User: The target is the cell division protein ZapA from Pseudomonadota.

Target sequence: MQATVKILDEDYAIECADCDHRRLEDLARALDTRLRGFSGDASALRRLVLTSLGLIDEAQATSAALARARCEIERLTDMLVEAQLGAHSQEPPDTPDRGRVSALRVAQGRA

Starting nanobody, numbered sequentially: DVQLVESGGGLVQPGGSLRLSCAASESTFPLRAMAWYRQGPGEQRELVAVIFTGGSTDYADSVKGRFTISRDNAKNMVYLLMSNLRPEDTAVYYCNRLSGGPWGQGTQVTVSS

Structure prediction before any mutation:
């Protein structure tokens, strides 16, 4: 199957089996819009190079930011688990053994 | 896409200086390569300066040594410090992503005695 897209008034035939032609046309339109934002003497090649550099730079920065965000989520999740474990350590003093640290626990648990 | 508002333009004498500002409202601004463009009377819009996400910069030959692009990611701001202005720098100045996108209103810079 072949899809034809138009970028900077030039047609490009793209071979794709079972491709989403609507998706491909939307991507081509988005690229065309970005390239037409450059004007004046800039050649089509220079526009493509600048757009590509911008997209690659942003993709790399986004990947790095995603990695940092995932690490922070893991850290916050660990803090929540620790807080929940701390809450469960306040079991009532109905344990039969008593005799010593129970008074200290009751005082701290009241606080 | 980033929503962008340019400001800081005005009338200035030759040899003067101006600092343009670009306020971005998108929280992903630090992840964008940004640029300043200009469009003079009867001319096409041209790239003036670029600043990448890591802070590296590049300039059009016509402004190299006179203009400085910078960014403040904490404030979502891009700046263009223009020094030693010439009448041929008269234009509407726009900021945008280097990769393109919708244009703002721009800010007018007029260099005239």
């Amino acid at each position: 199957m072949q899809a034809t897209v138009k970028i900077l008034d030039e047609d490009y035939a793209i071979e794709c089996a079972d491709c989403d032609h609507r998706r491909l046309e939307d991507l081509a339109r988005a690229l065309d819009t970005r390239l037409r934002g450059f004007s004046g003497d800039a050649s089509a090649l220079r526009r493509l190079v600048l757009t590509s550099l911008g997209l690659i730079d942003e993709a790399q920065a986004t990947s790095a930011a995603l990695a940092r965000a995932r690490c922070e989520i893991e850290r916050l999740t660990d803090m929540l688990v620790e807080a929940q474990l701390g809450a469960h350590s306040q079991e009532p003093p109905d344990t039969p053994d008593r005799g010593r640290v129970s008074a200290l626990r009751v005082a701290q648990g009241r606080a | 896409d980033v929503q962008l508002v340019e400001s800081g333009g005005g009338l200035v004498q030759p040899g003067g200086s101006l600092r343009l500002s670009c306020a971005a409202s998108e929280s992903t601004f630090p992840l964008r390569a940004m640029a300043w463009y200009r469009q003079g009377p009867g001319e096409q819009r041209e790239l003036v300066a670029v600043i990448f996400t890591g802070g590296s910069t590049d300039y059009a030959d016509s402004v190299k040594g006179r203009f400085t692009i910078s960014r403040d990611n904490a404030k979502n701001m891009v700046y263009l410090l223009m020094s030693n202005l010439r009448p041929e720098d008269t234009a509407v100045y726009y900021c945008n992503r280097l990769s393109g996108g919708p244009w703002g209103q721009g800010t007018q810079v007029t260099v005239s005695s």

Advisor: All structures and binding changes here are computed predictions, not measurements.

User: Where does A33E stand relative to the starting design, our first reference?

Advisor: Behind it in predicted binding. The binder's Ala33, in CDR1, makes a backbone hydrogen bond to ZapA's Glu58, whereas the mutant cannot be placed reliably. A glutamate probably sits badly beside that acidic residue.

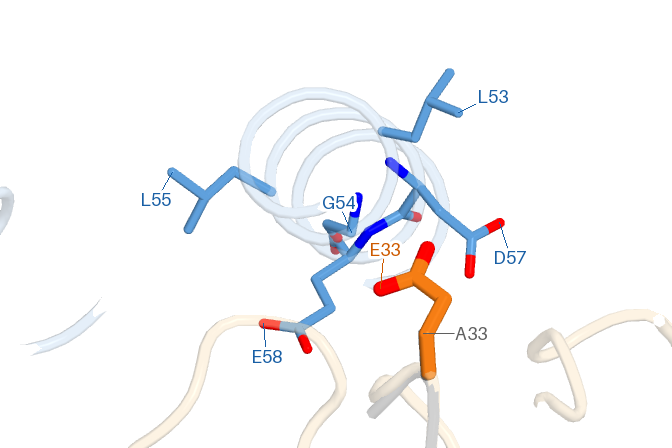
A33E overlaid on the reference pose near ZapA's Asp57 and Glu58, with the old side chain gray, the new one orange and target residues blue. Each close-up shows one of several predicted models, with close polar atoms joined by dashes; the discussion ignores those that don't recur across predictions.

User: Does A33V/D58Y damage the interface?

Advisor: No, predicted binding benefits, and this becomes the reference. Val33 keeps the backbone bond and adds packing against ZapA's Gly54, Asp57 and Glu58. In CDR2, Asp58 had no steady contact, while Tyr58 rests on the target's Leu50. The pose shifts: the binder's Leu47 and Phe52 gain ZapA's Phe38 and Leu53, and its Arg97 loses a salt bridge to Glu58. Added nonpolar contact may explain the gain, though neither edit is isolated.

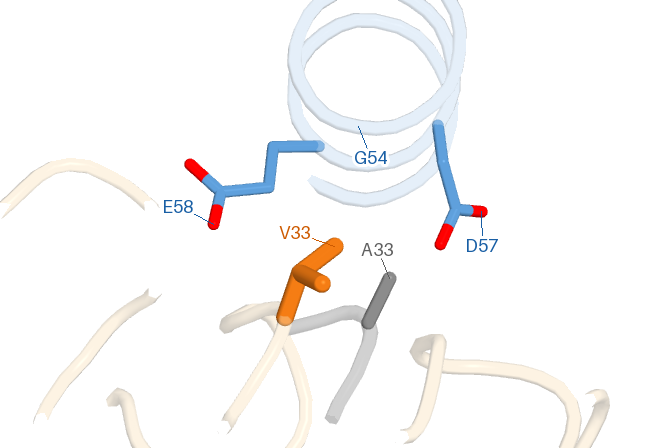
A33V with ZapA's Gly54, Asp57 and Glu58.

User: Is G54R/L98K a stronger binder?

Advisor: Yes, it is predicted to be stronger, and both edits carry forward. In CDR3, Leu98 only grazed the target, whereas Lys98 hydrogen-bonds to the backbone of ZapA's Arg34 and lies against Phe38. Lysine suits this spot, with a greasy stem and a donor at its tip. The binder's Tyr58 also gains Phe38. Arg54, like the glycine before it, just brushes ZapA's Asp57, so its share is unclear.

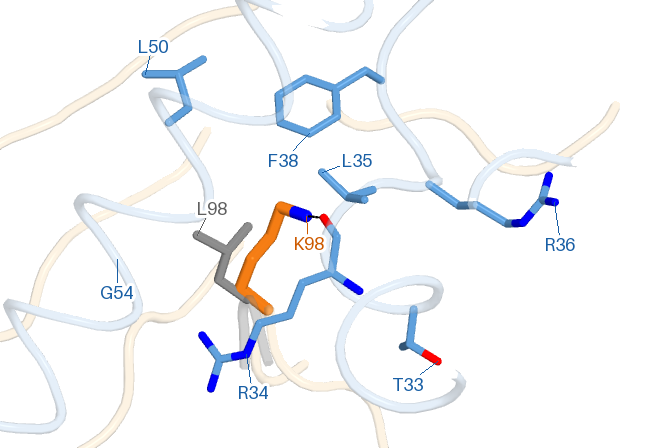
L98K with ZapA's Arg34, Phe38 and neighbors.

User: Would L31N/F52Q outcompete the reference?

Advisor: No, it is predicted to lose badly. The binder's Leu31 covered ZapA's Ala61 and Ala65, and its Phe52 covered Leu53, Gly54 and Asp57. The mutant has no dependable placement, possibly because polar amides are poor substitutes on these largely nonpolar patches.

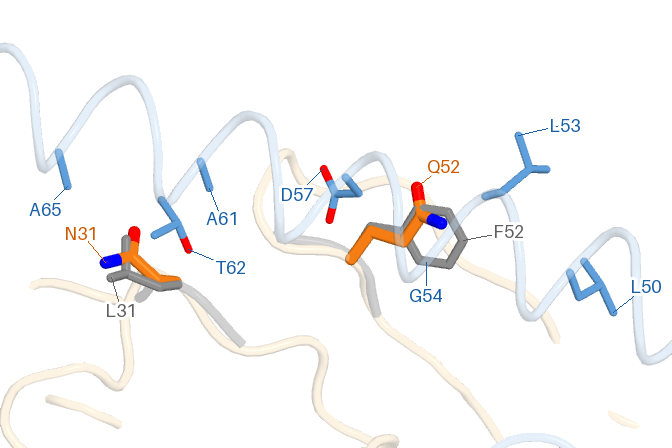
L31N/F52Q overlaid on the reference pose, with ZapA's Leu53, Gly54, Asp57, Ala61 and Ala65.

User: Where does G100E stand?

Advisor: Behind the reference in the predictions. Gly100 in CDR3 skimmed ZapA's Thr33, and glutamate only skims Thr33 and Ala30. The binder's Arg32 gains a salt bridge to the target's Glu58, but Lys98 loses its hydrogen bond, which may matter more.

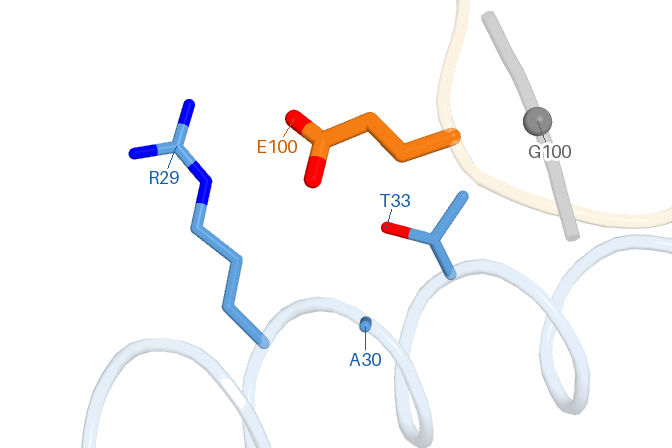
G100E with ZapA's Arg29, Ala30 and Thr33.

User: Does R54N/S99Y harm the interface?

Advisor: Yes, predicted binding suffers greatly, and no trustworthy pose emerges. The binder's Arg54 only brushed ZapA's Asp57, and its Ser99 only brushed Thr33 and Arg34. Such light contacts explain little, though tyrosine may be too bulky here.

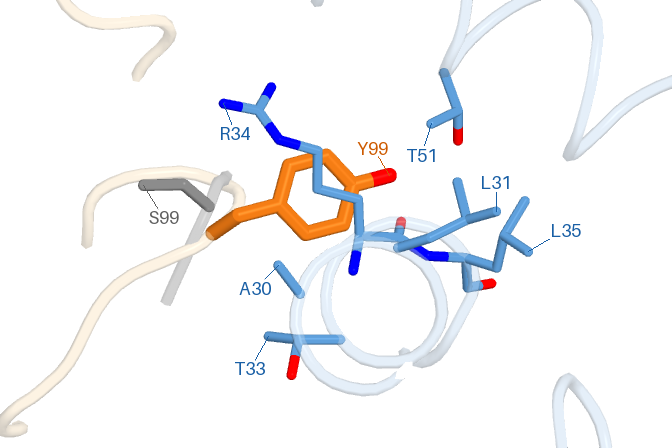
S99Y overlaid on the reference pose, with ZapA's Thr33, Arg34 and neighbors.

User: Does F52A/Y58L bind more strongly?

Advisor: No, it is predicted to be far weaker. The binder's Phe52 lay along the target helix, and its Tyr58 spanned ZapA's Phe38 and Leu50. With both rings gone, the model finds no convincing fit, perhaps because smaller side chains cover too little surface.

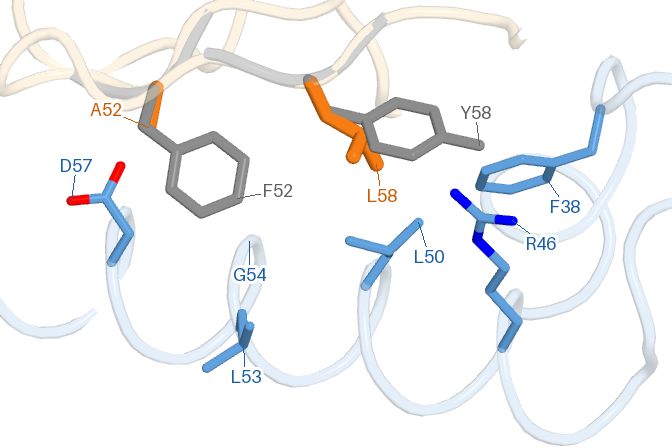
F52A/Y58L overlaid on the reference pose, with ZapA's Phe38, Leu50, Leu53, Gly54 and Asp57.

User: Would Y58E/K98E beat the reference to the target?

Advisor: No, it is expected to lose by a wide margin. The binder's Glu58 hardly reaches ZapA's Leu50 and misses Phe38. Its Glu98 forms a salt bridge with the target's Arg34, but gives up lysine's backbone bond and Phe38 contact. The new charge pair apparently cannot repay those losses.

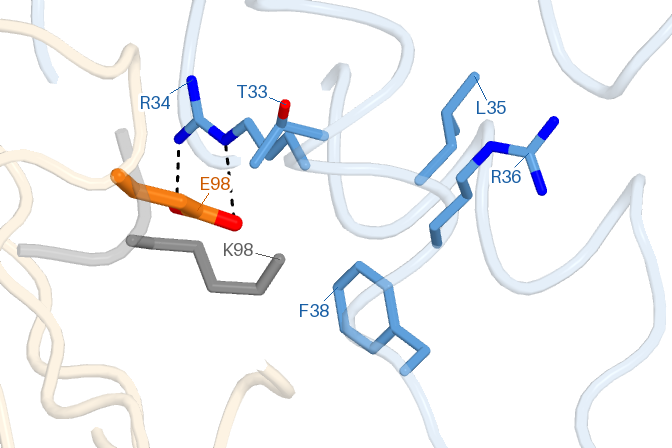
K98E with ZapA's Arg34, Phe38 and neighbors.

User: How does S56I compare?

Advisor: It comes out ahead in predicted binding and becomes the reference. Neither serine nor isoleucine at this CDR2 position touches ZapA steadily. The binder's Thr53 gains packing against the target's Glu58, so the effect may be indirect, but the contacts leave the cause open.

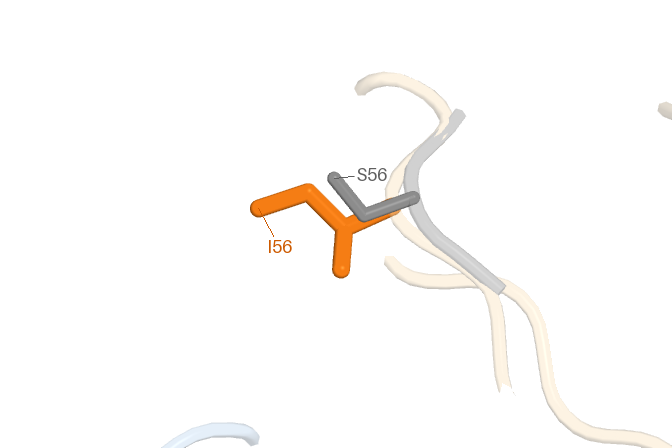
S56I, with no target residue close enough to draw.

User: Does T53S/S99G damage the interface?

Advisor: Yes, binding is predicted to suffer. The binder's Thr53 hydrogen-bonded to ZapA's Asp57 through backbone and side chain, and nestled against Asp57, Glu58 and Ala61. Serine keeps only the backbone bond, while Gly99 stays as peripheral as Ser99. Threonine's methyl may both fill space and orient its hydroxyl.

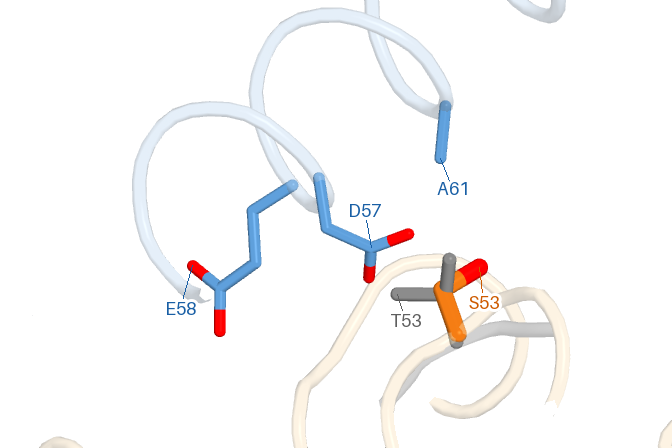
T53S with ZapA's Asp57, Glu58 and Ala61.

User: Is T53E/R54N a stronger binder?

Advisor: No, the prediction is much weaker, with no reliable pose. The edits replace threonine's bonding hydroxyl with a negative charge near ZapA's Asp57 and Glu58, and remove a positive charge next door. Repulsion is a plausible cause.

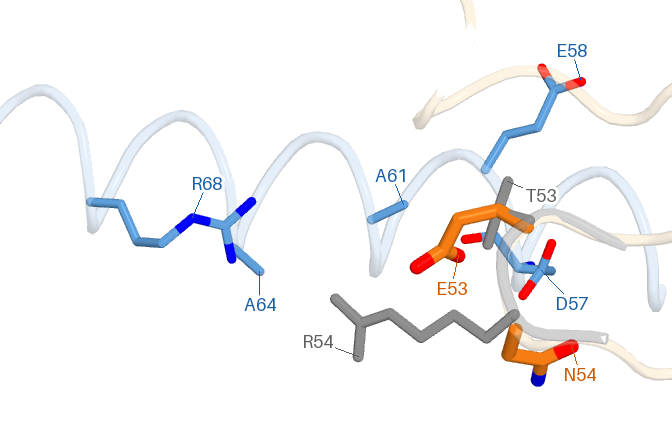
T53E/R54N overlaid on the reference pose, with ZapA's Asp57, Glu58 and Ala61.

User: Would R32H/S99L outcompete the reference?

Advisor: No, it is predicted to lose. The binder's His32 grazes ZapA's Glu58 as arginine did, and Leu99 presses on Arg34, which serine only brushed. The contacts don't explain the decline, though losing positive charge near Glu58 could contribute.

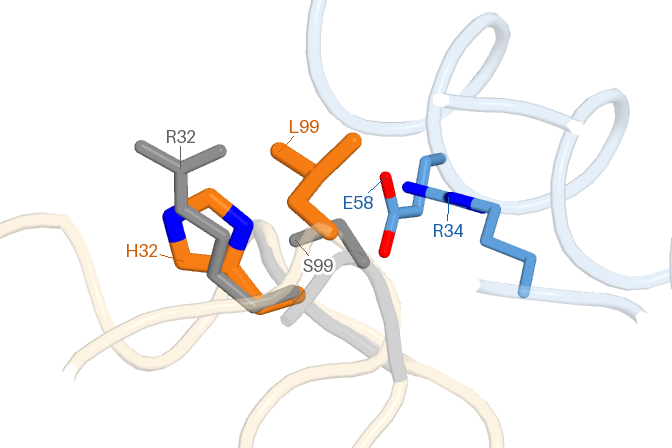
R32H/S99L with ZapA's Arg34 and Glu58.

User: Where does L31P/V33T stand?

Advisor: Behind the reference, by prediction. The binder's Pro31 scarcely meets ZapA's Ala61 and loses Ala65. Its Thr33 keeps the backbone bond and adds a hydrogen bond to the target's Glu58, but loses valine's packing against Gly54 and Glu58. Nonpolar coverage seems worth more than the added bond.

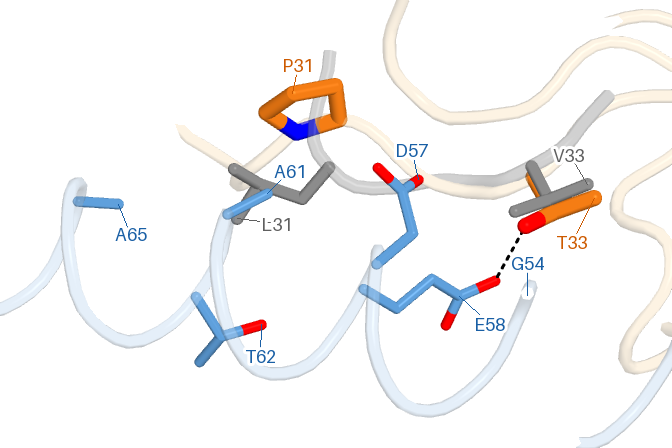
L31P/V33T with ZapA's Gly54, Glu58, Ala61 and Ala65.

User: Does F52W/S99N hurt the interface?

Advisor: Yes, predicted binding suffers severely. The binder's Trp52 meets ZapA's Leu53, Gly54 and Asp57 just as phenylalanine did, and Asn99 moves into contact with Arg34. The larger ring may fit awkwardly, but the contacts don't account for so large a drop.

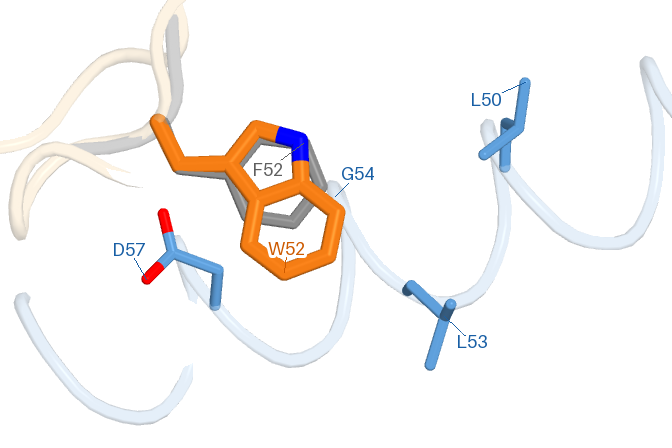
F52W with ZapA's Leu50, Leu53, Gly54 and Asp57.

User: Is T53W/S99Y stronger?

Advisor: No, it is computed to be far weaker, and its placement is uncertain. Tryptophan removes the hydroxyl that bonded to ZapA's Asp57, and both edits put large rings where small residues sat. Crowding at either site could be responsible.

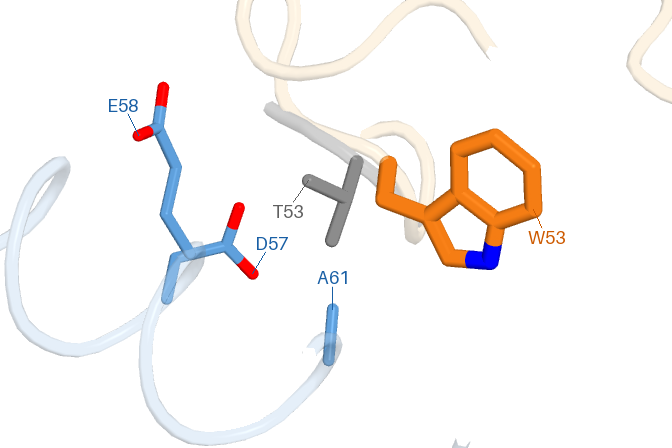
T53W overlaid on the reference pose, with ZapA's Asp57, Glu58 and Ala61.

User: Would F52I/Y58L win against the reference?

Advisor: No, it is predicted to lose heavily, without a credible pose. Both positions stay hydrophobic, yet branched chains may not reproduce the rings' broad contact with ZapA's Phe38, Leu50 and Leu53. Y58L also accompanied F52A, so it could underlie both declines.

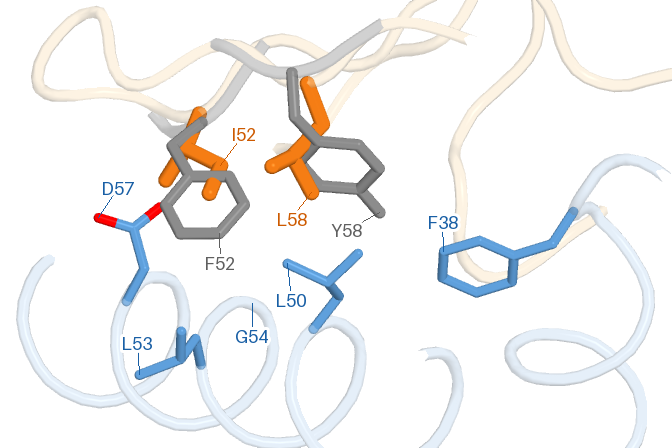
F52I/Y58L overlaid on the reference pose, with ZapA's Phe38, Leu50, Leu53, Gly54 and Asp57.

User: How does R54K/S99T compare?

Advisor: It falls behind in predicted binding. The binder's Lys54 keeps the charge but loses arginine's faint contact with ZapA's Asp57, while Thr99 leans on Arg34 more than serine did. These small changes offer no clear explanation.

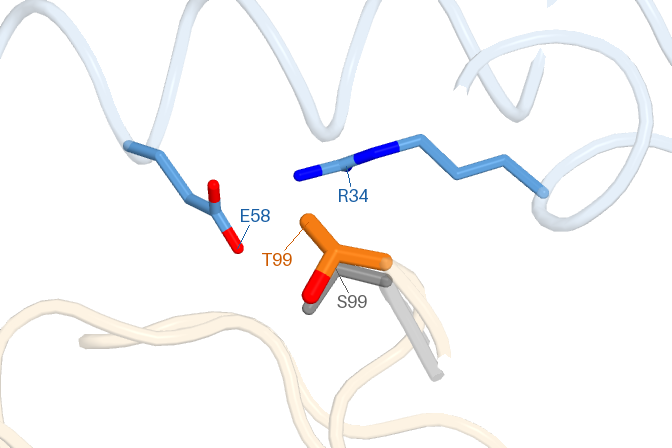
S99T with ZapA's Arg34 and Glu58.

User: Which design is best overall?

Advisor: The one carrying A33V/G54R/S56I/D58Y/L98K. Its predicted binding is far better than the start's, with moderate confidence in the interface.

Its sequence: DVQLVESGGGLVQPGGSLRLSCAASESTFPLRVMAWYRQGPGEQRELVAVIFTRGITYYADSVKGRFTISRDNAKNMVYLLMSNLRPEDTAVYYCNRKSGGPWGQGTQVTVSS

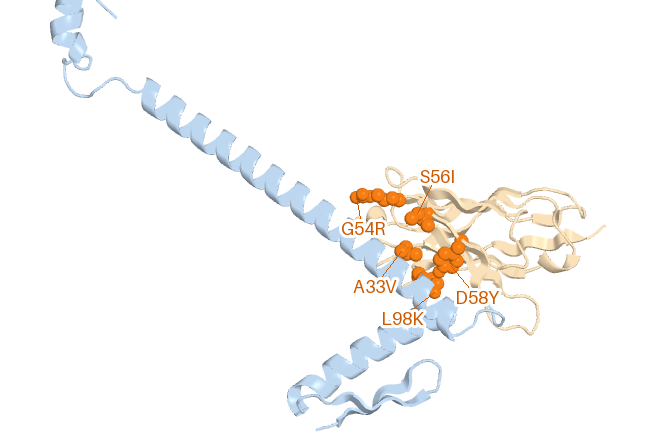
The final complex, with ZapA pale blue, the binder pale orange and side chains differing from the start as orange spheres.

User: What does this target want from a binder?

Advisor: The predictions favor nonpolar coverage of ZapA's helix from Leu50 to Ala65 and of its Phe38, secured by hydrogen bonds. On the binder, that means leucine at 31, valine at 33, phenylalanine at 52 and tyrosine at 58, with framework Leu47 meeting the target's Gly37 and Phe38. Position 53 favors threonine, bonding to ZapA's Asp57, and position 98 favors lysine, reaching Arg34's backbone. Isoleucine is preferred to serine at 56, without direct contact.

The predictions disfavor acidic residues at binder positions 33, 53, 58, 98 and 100, polar replacements at 31, 33 and 52, and swapping out the rings at 52 and 58. Every mutant replacing Ser99 or Arg54 also fares worse. Most of this evidence comes from paired edits, so individual preferences remain inferences.